Client: The target is precorrin-2 dehydrogenase from Pseudomonadota: MDHLPIFCQLRDRDCLIVGGGDVAERKARLLLEAGARLTVNALTFIPQFTVWANEGMLTLVEGPFDETLLDSCWLAIAGRSQPLTTIPSGDRSH

My starting minibinder is: SPPNRVIVRERKNGLQLILDTDDAVTVGLDAERRELTVDFPRASDEVAEVTLPNGERITLRGDQAGPRIIPVPPAQ

The two are predicted to dock like this:
Amino acid sequence: MDHLPIFCQLRDRDCLIVGGGDVAERKARLLLEAGARLTVNALTFIPQFTVWANEGMLTLVEGPFDETLLDSCWLAIAGRSQPLTTIPSGDRSH
Amino acid sequence: SPPNRVIVRERKNGLQLILDTDDAVTVGLDAERRELTVDFPRASDEVAEVTLPNGERITLRGDQAGPRIIPVPPAQ
Repeated sequence: MDHLPIFCQLRDRDCLIVGGGDVAERKARLLLEAGARLTVNALTFIPQFTVWANEGMLTLVEGPFDETLLDSCWLAIAGRSQPLTTIPSGDRSH
Repeated sequence: SPPNRVIVRERKNGLQLILDTDDAVTVGLDAERRELTVDFPRASDEVAEVTLPNGERITLRGDQAGPRIIPVPPAQ
């Protein structure tokens, strides 16, 4: 199984994930287990995200990525279904 | 696939870490020590491109597994 590619002190840190699919879900699970305050931005979300949001575990922001989301986070992670920057995005499935 | 990209920015409230990576590389940031760790869990053809707050750009190759510790200079 894939790992979250981050070693940081995450407890109570503001973190952003961009993506709402299976890759984003795996990363979100690890960030939540680490105690991060998590926001997830995507155009659509698989059902687990709705479960977490309804339980108050994280915040969902539905819509295209807006760079101002970076203003309020210490850590931002691409789920690779939506690019965070001008980096080319043509190699991972959504 | 795109290269793994690791960006460290200096904000007025401290360091910010921005990751556009897959599982091929693991990244840590110690803001107090100003040390970035980039770890390739296994040897591979993977590459990580690191951008530091001073604009320095570093290419790390994953041809040997293990952590690489990179000092993070101030933005100026």

Consultant: All structures and binding effects here are predictions from modelled interfaces, not measurements.

Client: Does R9Q+L29V in the binder hurt or help binding?

Consultant: It is predicted to hurt badly. Binder R9 only grazes target L70, and Q9 finds no lasting contact. Binder V29 packs against target W74, but loses the leucine's light touch on F7 and C8, and the pose shifts. Either change could be responsible.

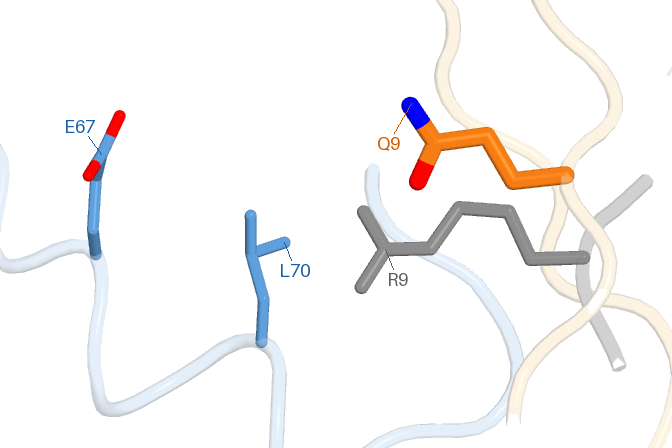
R9Q near target E67 and L70, with the old side chain gray, the new one orange and target residues blue. Only one of the repeated predictions is pictured each time, with dashes for its possible hydrogen bonds; the text goes by what most predictions agree on, which may be fewer bonds.

Client: Where does P2D+L29A land relative to the starting design?

Consultant: Below it, in the prediction. Binder D2 gains a backbone hydrogen bond to target R80, while binder T21 loses one. Alanine at 29 no longer reaches target F7, C8 or W74, which may leave that hydrophobic patch poorly covered.

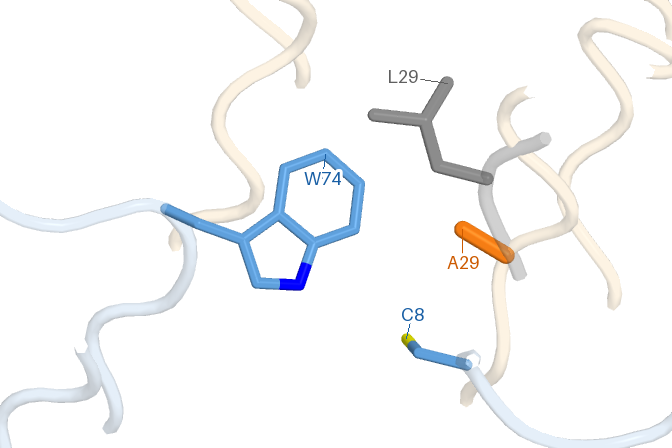
L29A with target C8 and W74.

Client: I only have budget for better binders. Does L17F+T21I qualify?

Consultant: It qualifies; predicted binding goes up, and this becomes the working design. Binder F17 keeps the backbone hydrogen bonds pairing its strand with target W74 and A76, but packs on W74 instead of L75. Binder I21 adds packing on target P5, and binder L29 settles against target I6, C8 and W74. The extra hydrophobic contact plausibly outweighs the backbone bonds lost from binder 21 to target R80 and binder L15 to target W74.

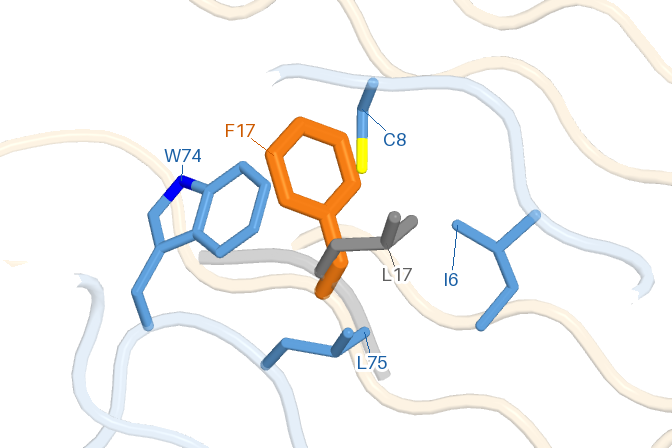
L17F with target I6, C8, W74 and L75.

Client: Is R11K+F17L an improvement on the working design?

Consultant: No, a predicted step backward. Binder R11 forms a salt bridge with target D71 and a hydrogen bond to the L70 backbone; K11 holds neither. Binder L17 returns to target L75, and binder L29 loses its hold on target I6, F7 and C8. New contacts with target R80 and I77 apparently don't compensate.

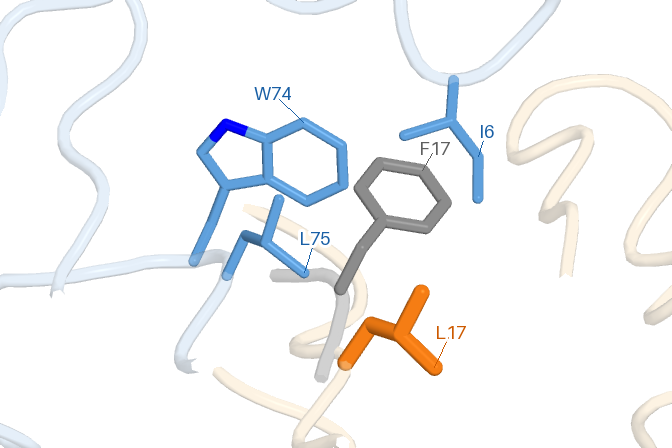
F17L with target I6, W74 and L75.

Client: Does P2N+F17L help or hurt?

Consultant: It hurts predicted binding. Binder N2 lacks the proline's backbone bond to target R80, and binder L17 again trades target W74 for L75. The pose shifts, pulling binder L19 off target I6, and binder I21 and V27 off target P5.

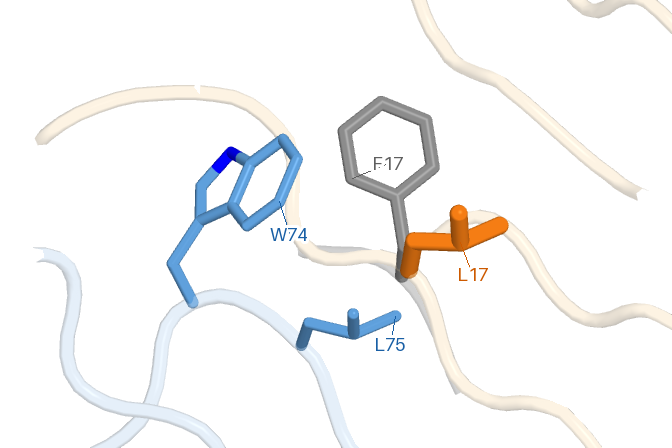
F17L with target W74 and L75, the old binder laid onto the new pose.

Client: Where does Q16N+V25K land?

Consultant: Far below the working design, as modelled. Binder Q16 hydrogen-bonds to the backbone of target L70 and C73. Asparagine, one carbon shorter, rests on W74 instead, perhaps unable to span the gap. Binder L29 also loses its packing on target I6, C8 and W74. Binder position 25 only brushes target P5 either way.

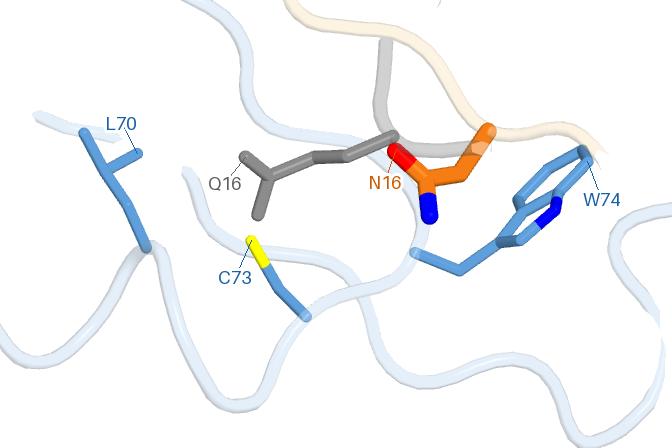
Q16N with target L70, C73 and W74.

Client: Is N4Y+I18M worth my budget?

Consultant: No; predicted binding falls sharply. The binder adopts a different pose, with Y4 against target V23, whereas N4 sits lightly by target R80. Binder I18 packs on target A76, but M18 has no stable partner. Losing a strand-favoring, branched residue may contribute, as may the tyrosine's bulk.

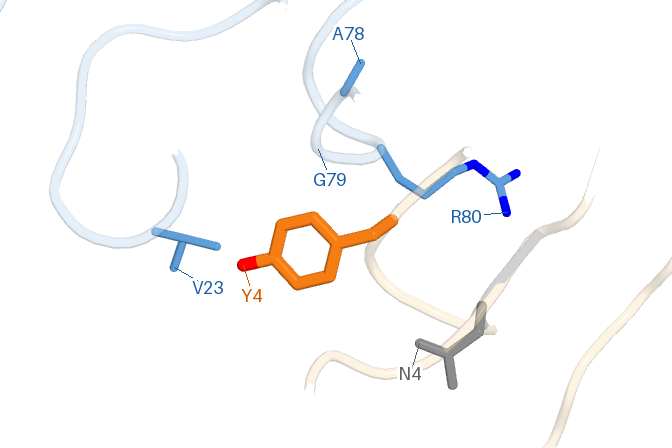
N4Y with target V23, A78, G79 and R80, the old binder laid onto the new pose.

Client: Would R11K+D20Q improve on the working design?

Consultant: Yes, a predicted improvement, and we carry both forward. Binder D20 forms a salt bridge with target R80; neutral Q20 instead packs on target P83 and L84 and hydrogen-bonds to the L84 backbone. As the pose shifts, binder D22 takes over the salt bridge and binder I21 pairs with the target A78 backbone, though some packing on target P5, I6 and A76 goes. Binder K11 bonds to the target D71 backbone, without arginine's salt bridge. I suspect the gain comes from engaging the target's loop while still pairing R80 with an acid.

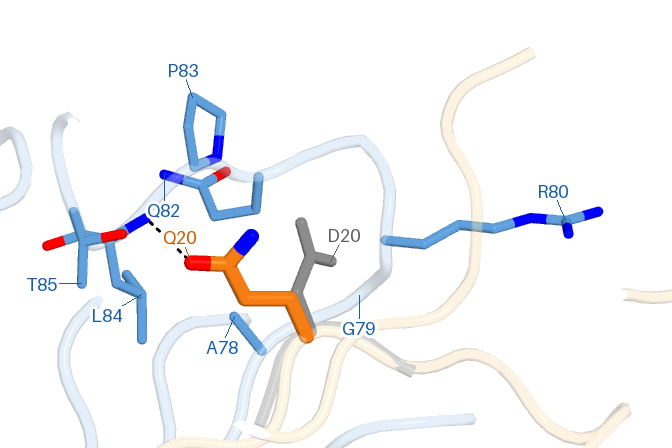
D20Q with target A78, R80, P83 and L84, the old binder laid onto the new pose.

Client: What does L15K+Q20D do to binding?

Consultant: The prediction is that it hurts greatly. No reliable pose emerges, so I can't describe new contacts. Binder L15 makes a backbone bond to target W74, and Q20 holds target P83 and L84. Earlier designs accommodate aspartate at 20, so it may not be the sole cause.

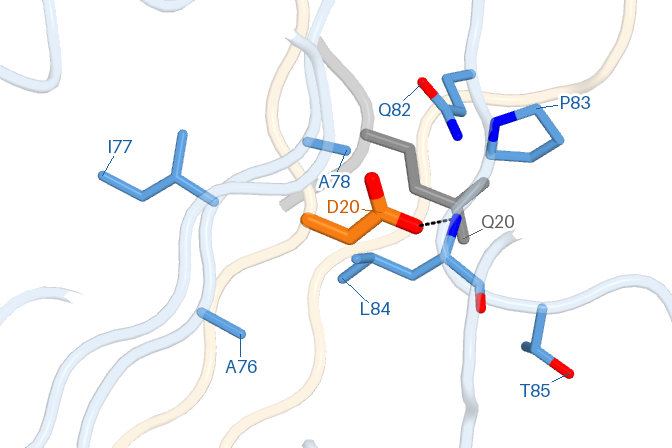
Q20D with target A78, P83 and L84.

Client: Where does F17L+E46P land?

Consultant: On par with the working design in the prediction, so we don't adopt it. Binder P46 gives up the glutamate's salt bridge to target R80, while binder N4 gains packing there. Binder L17 moves from target W74 to L75, and binder L29 loses both. The contacts don't explain why this costs so little.

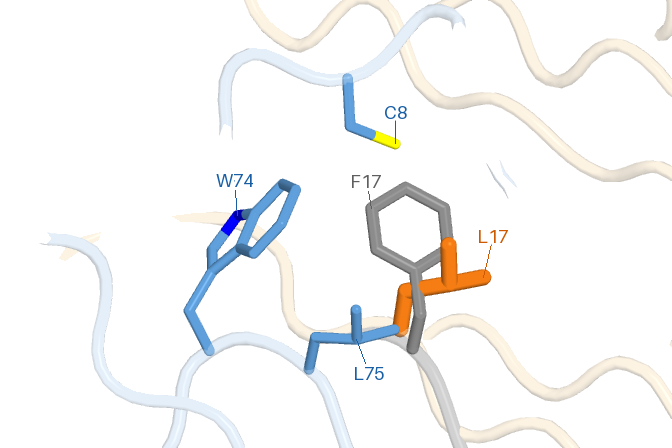
F17L with target C8, W74 and L75.

Client: Does P67A+V72I earn a place in the budget?

Consultant: It does; predicted binding rises, making this the working design. Neither binder position has a persistent target contact before or after. Binder L29 gains packing on target C8, so the effect may be indirect, through the binder's fold.

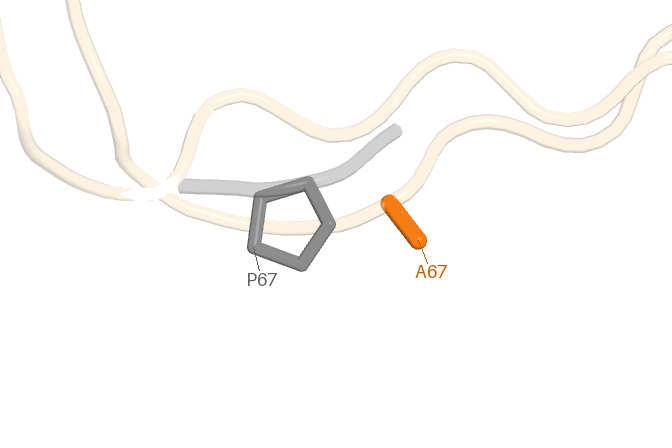
P67A, with no target residue close enough to draw.

Client: Is F17I+V27E an improvement?

Consultant: No, a large predicted step backward. Binder I17 keeps the strand pairing but packs on target L75 instead of W74. Binder E27 puts a charge where valine skims the hydrophobic target residues P5, I6 and F7, probably a poor match. The pose shifts, and binder L29 leaves target C8 and L75.

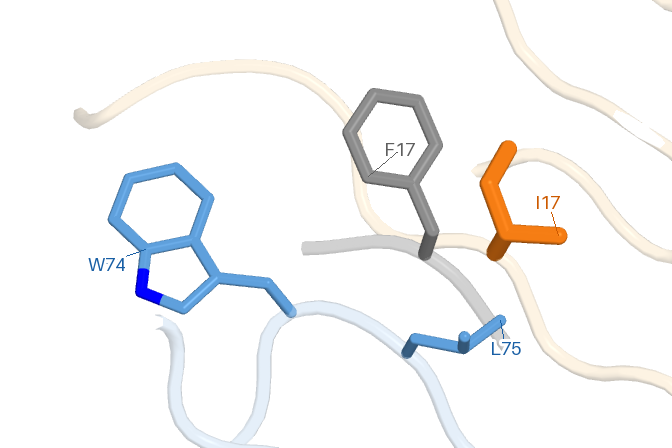
F17I with target W74 and L75.

Client: Does Q16R+L29A hurt or help?

Consultant: It hurts predicted binding severely, leaving no dependable pose. The candidate replaces both the glutamine that bonds to target L70 and C73 and the leucine that covers target C8, W74 and L75. Disturbing a polar and a hydrophobic anchor together may be too much.

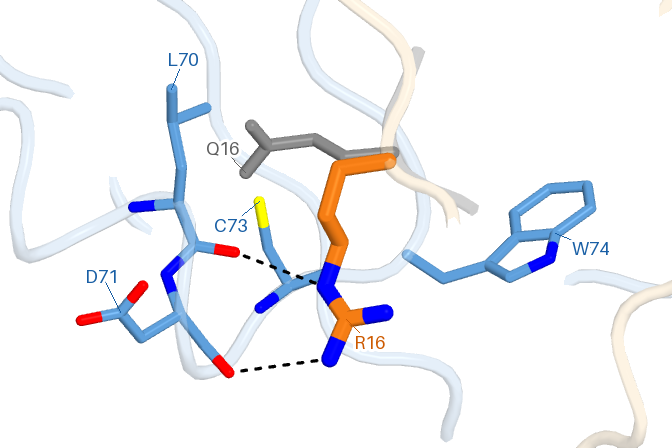
Q16R with target L70, D71, C73 and W74.

Client: Where does Q16E+I21V fall against the working design?

Consultant: It is predicted far below. Binder V21 preserves the backbone bond to target A78, but E16 loses the bonds to target L70 and C73, and binder K11 also lets go of L70. Glutamate matches glutamine's length but lacks the amide that donates hydrogen bonds to backbone carbonyls, so position 16 is the likelier cause.

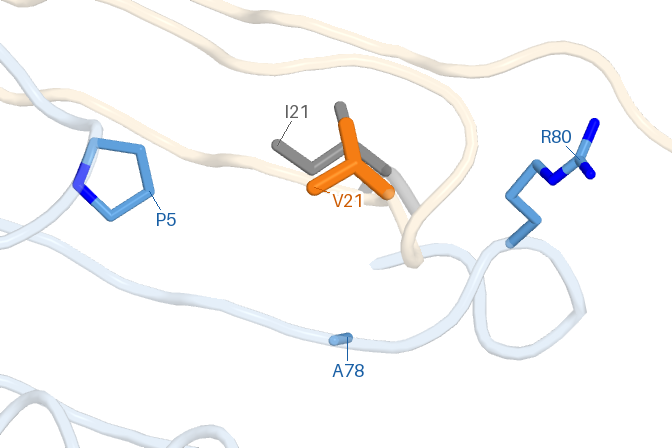
I21V with target P5, A78 and R80.

Client: Should I spend on R5F+D22Q?

Consultant: No; predicted binding drops steeply, and the pose is too uncertain to read. Binder Q22 lacks the charge for the aspartate's salt bridge to target R80. Binder R5 has no regular target contact, though replacing it could disturb the fold.

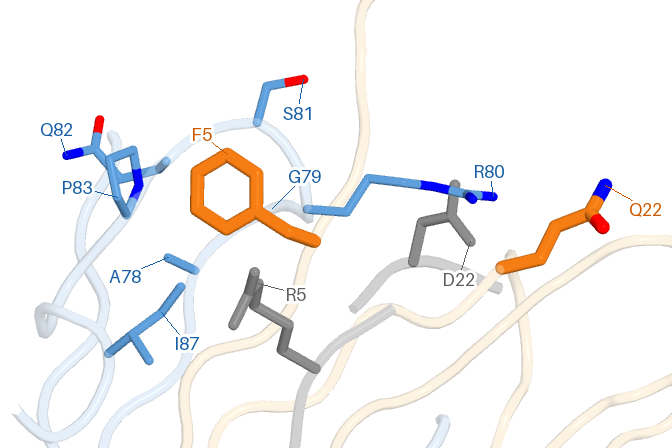
R5F+D22Q with target R80, S81 and P83, the variant laid onto the earlier design's pose.

Client: Does I21Y+V25F improve on the working design?

Consultant: No, they are predicted to be roughly equal, so the working design stays. Binder Y21 keeps the backbone bond to target A78 and adds a hydrogen bond to the P5 backbone, while F25 just grazes P5. Binder S1 gains a bond to target R80, and binder D23 a salt bridge to target K27. There seems to be room for rings here, but no net reward.

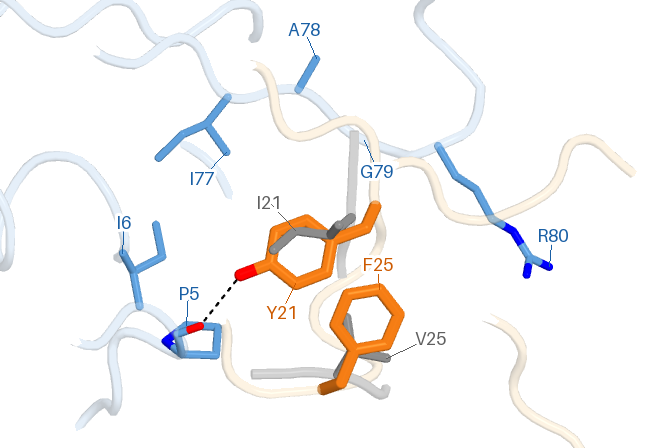
I21Y+V25F with target P5, I6, A78 and R80.

Client: Does R5K+L15F help or hurt?

Consultant: It hurts a great deal in the model. Binder position 5 still has no steady partner, and F15, like leucine, scarcely meets target W74. Despite new contacts with target R80 and I6, binder L29 loses its packing on target C8, W74 and L75, suggesting indirect damage to that patch.

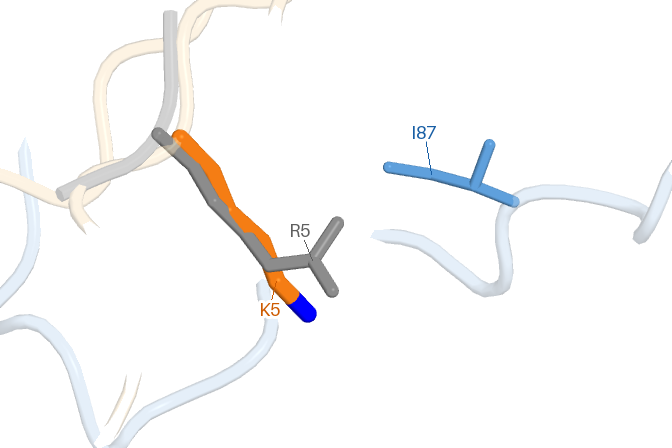
R5K with target I87.

Client: Where does R9Y+Q20M land?

Consultant: Level with the working design in predicted binding, so it isn't kept. Binder M20 packs on target P83 and L84, perhaps offsetting the glutamine's lost hydrogen bond to L84. Binder Y9 remains peripheral, near target T85. Binder P2 loses target R80 and binder K11 loses target L70, with little apparent cost.

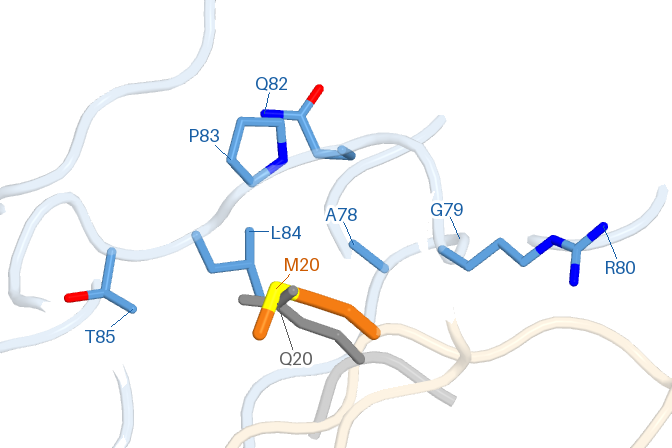
Q20M with target R80, P83, L84 and T85.

Client: Does L19Q+R57N qualify for the budget?

Consultant: It doesn't; predicted binding goes down. Binder Q19 retains the backbone bonds to target A76 and A78 and packs on L75 and I77, but a polar amide probably suits those hydrophobic neighbors less than leucine does. Binder N57 loses the arginine's faint contact with target I87, and binder L29 slips off target C8.

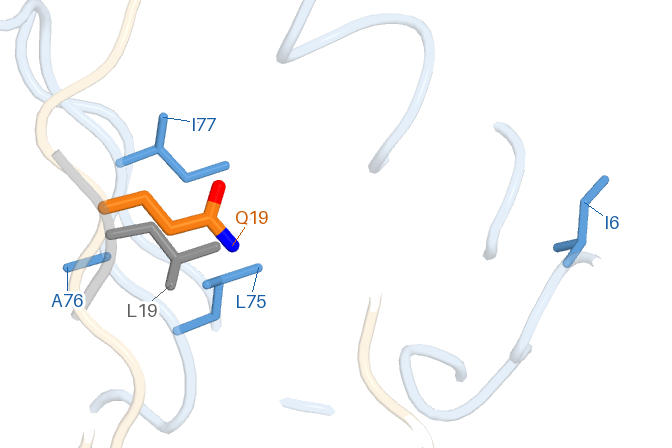
L19Q with target I6, L75, A76 and I77.

Client: Which design is best overall?

Consultant: The one carrying R11K+L17F+D20Q+T21I+P67A+V72I, predicted to bind far better than the start, with a confidently modelled interface: SPPNRVIVREKKNGLQFILQIDDAVTVGLDAERRELTVDFPRASDEVAEVTLPNGERITLRGDQAGARIIPIPPAQ

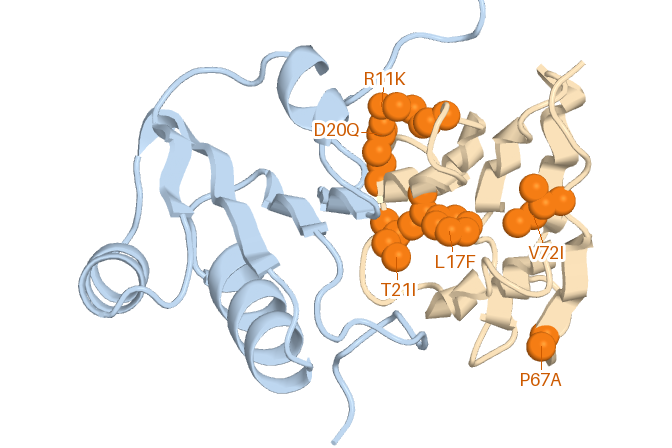
The final complex, target pale blue and binder pale orange, with changed side chains as orange spheres.

Client: What does this target want from a binder?

Consultant: The predictions favor a strand whose backbone, at binder 17, 19 and 21, pairs with target W74, A76 and A78. They favor hydrophobic side chains alongside: binder F17 on target W74, L19 on L75, and L29 across C8, W74 and L75. Leucine at 17 at best breaks even.

At one end, they favor binder Q16 bonding to the backbone of target L70 and C73. At the other, they favor an acid such as binder D22 facing target R80, and a long neutral side chain at 20, glutamine or methionine, against target P83 and L84.

They disfavor shrinking binder L29, replacing Q16, and putting polar or charged side chains at 19 or 27. Every change comes paired with another, so these individual preferences remain inferences.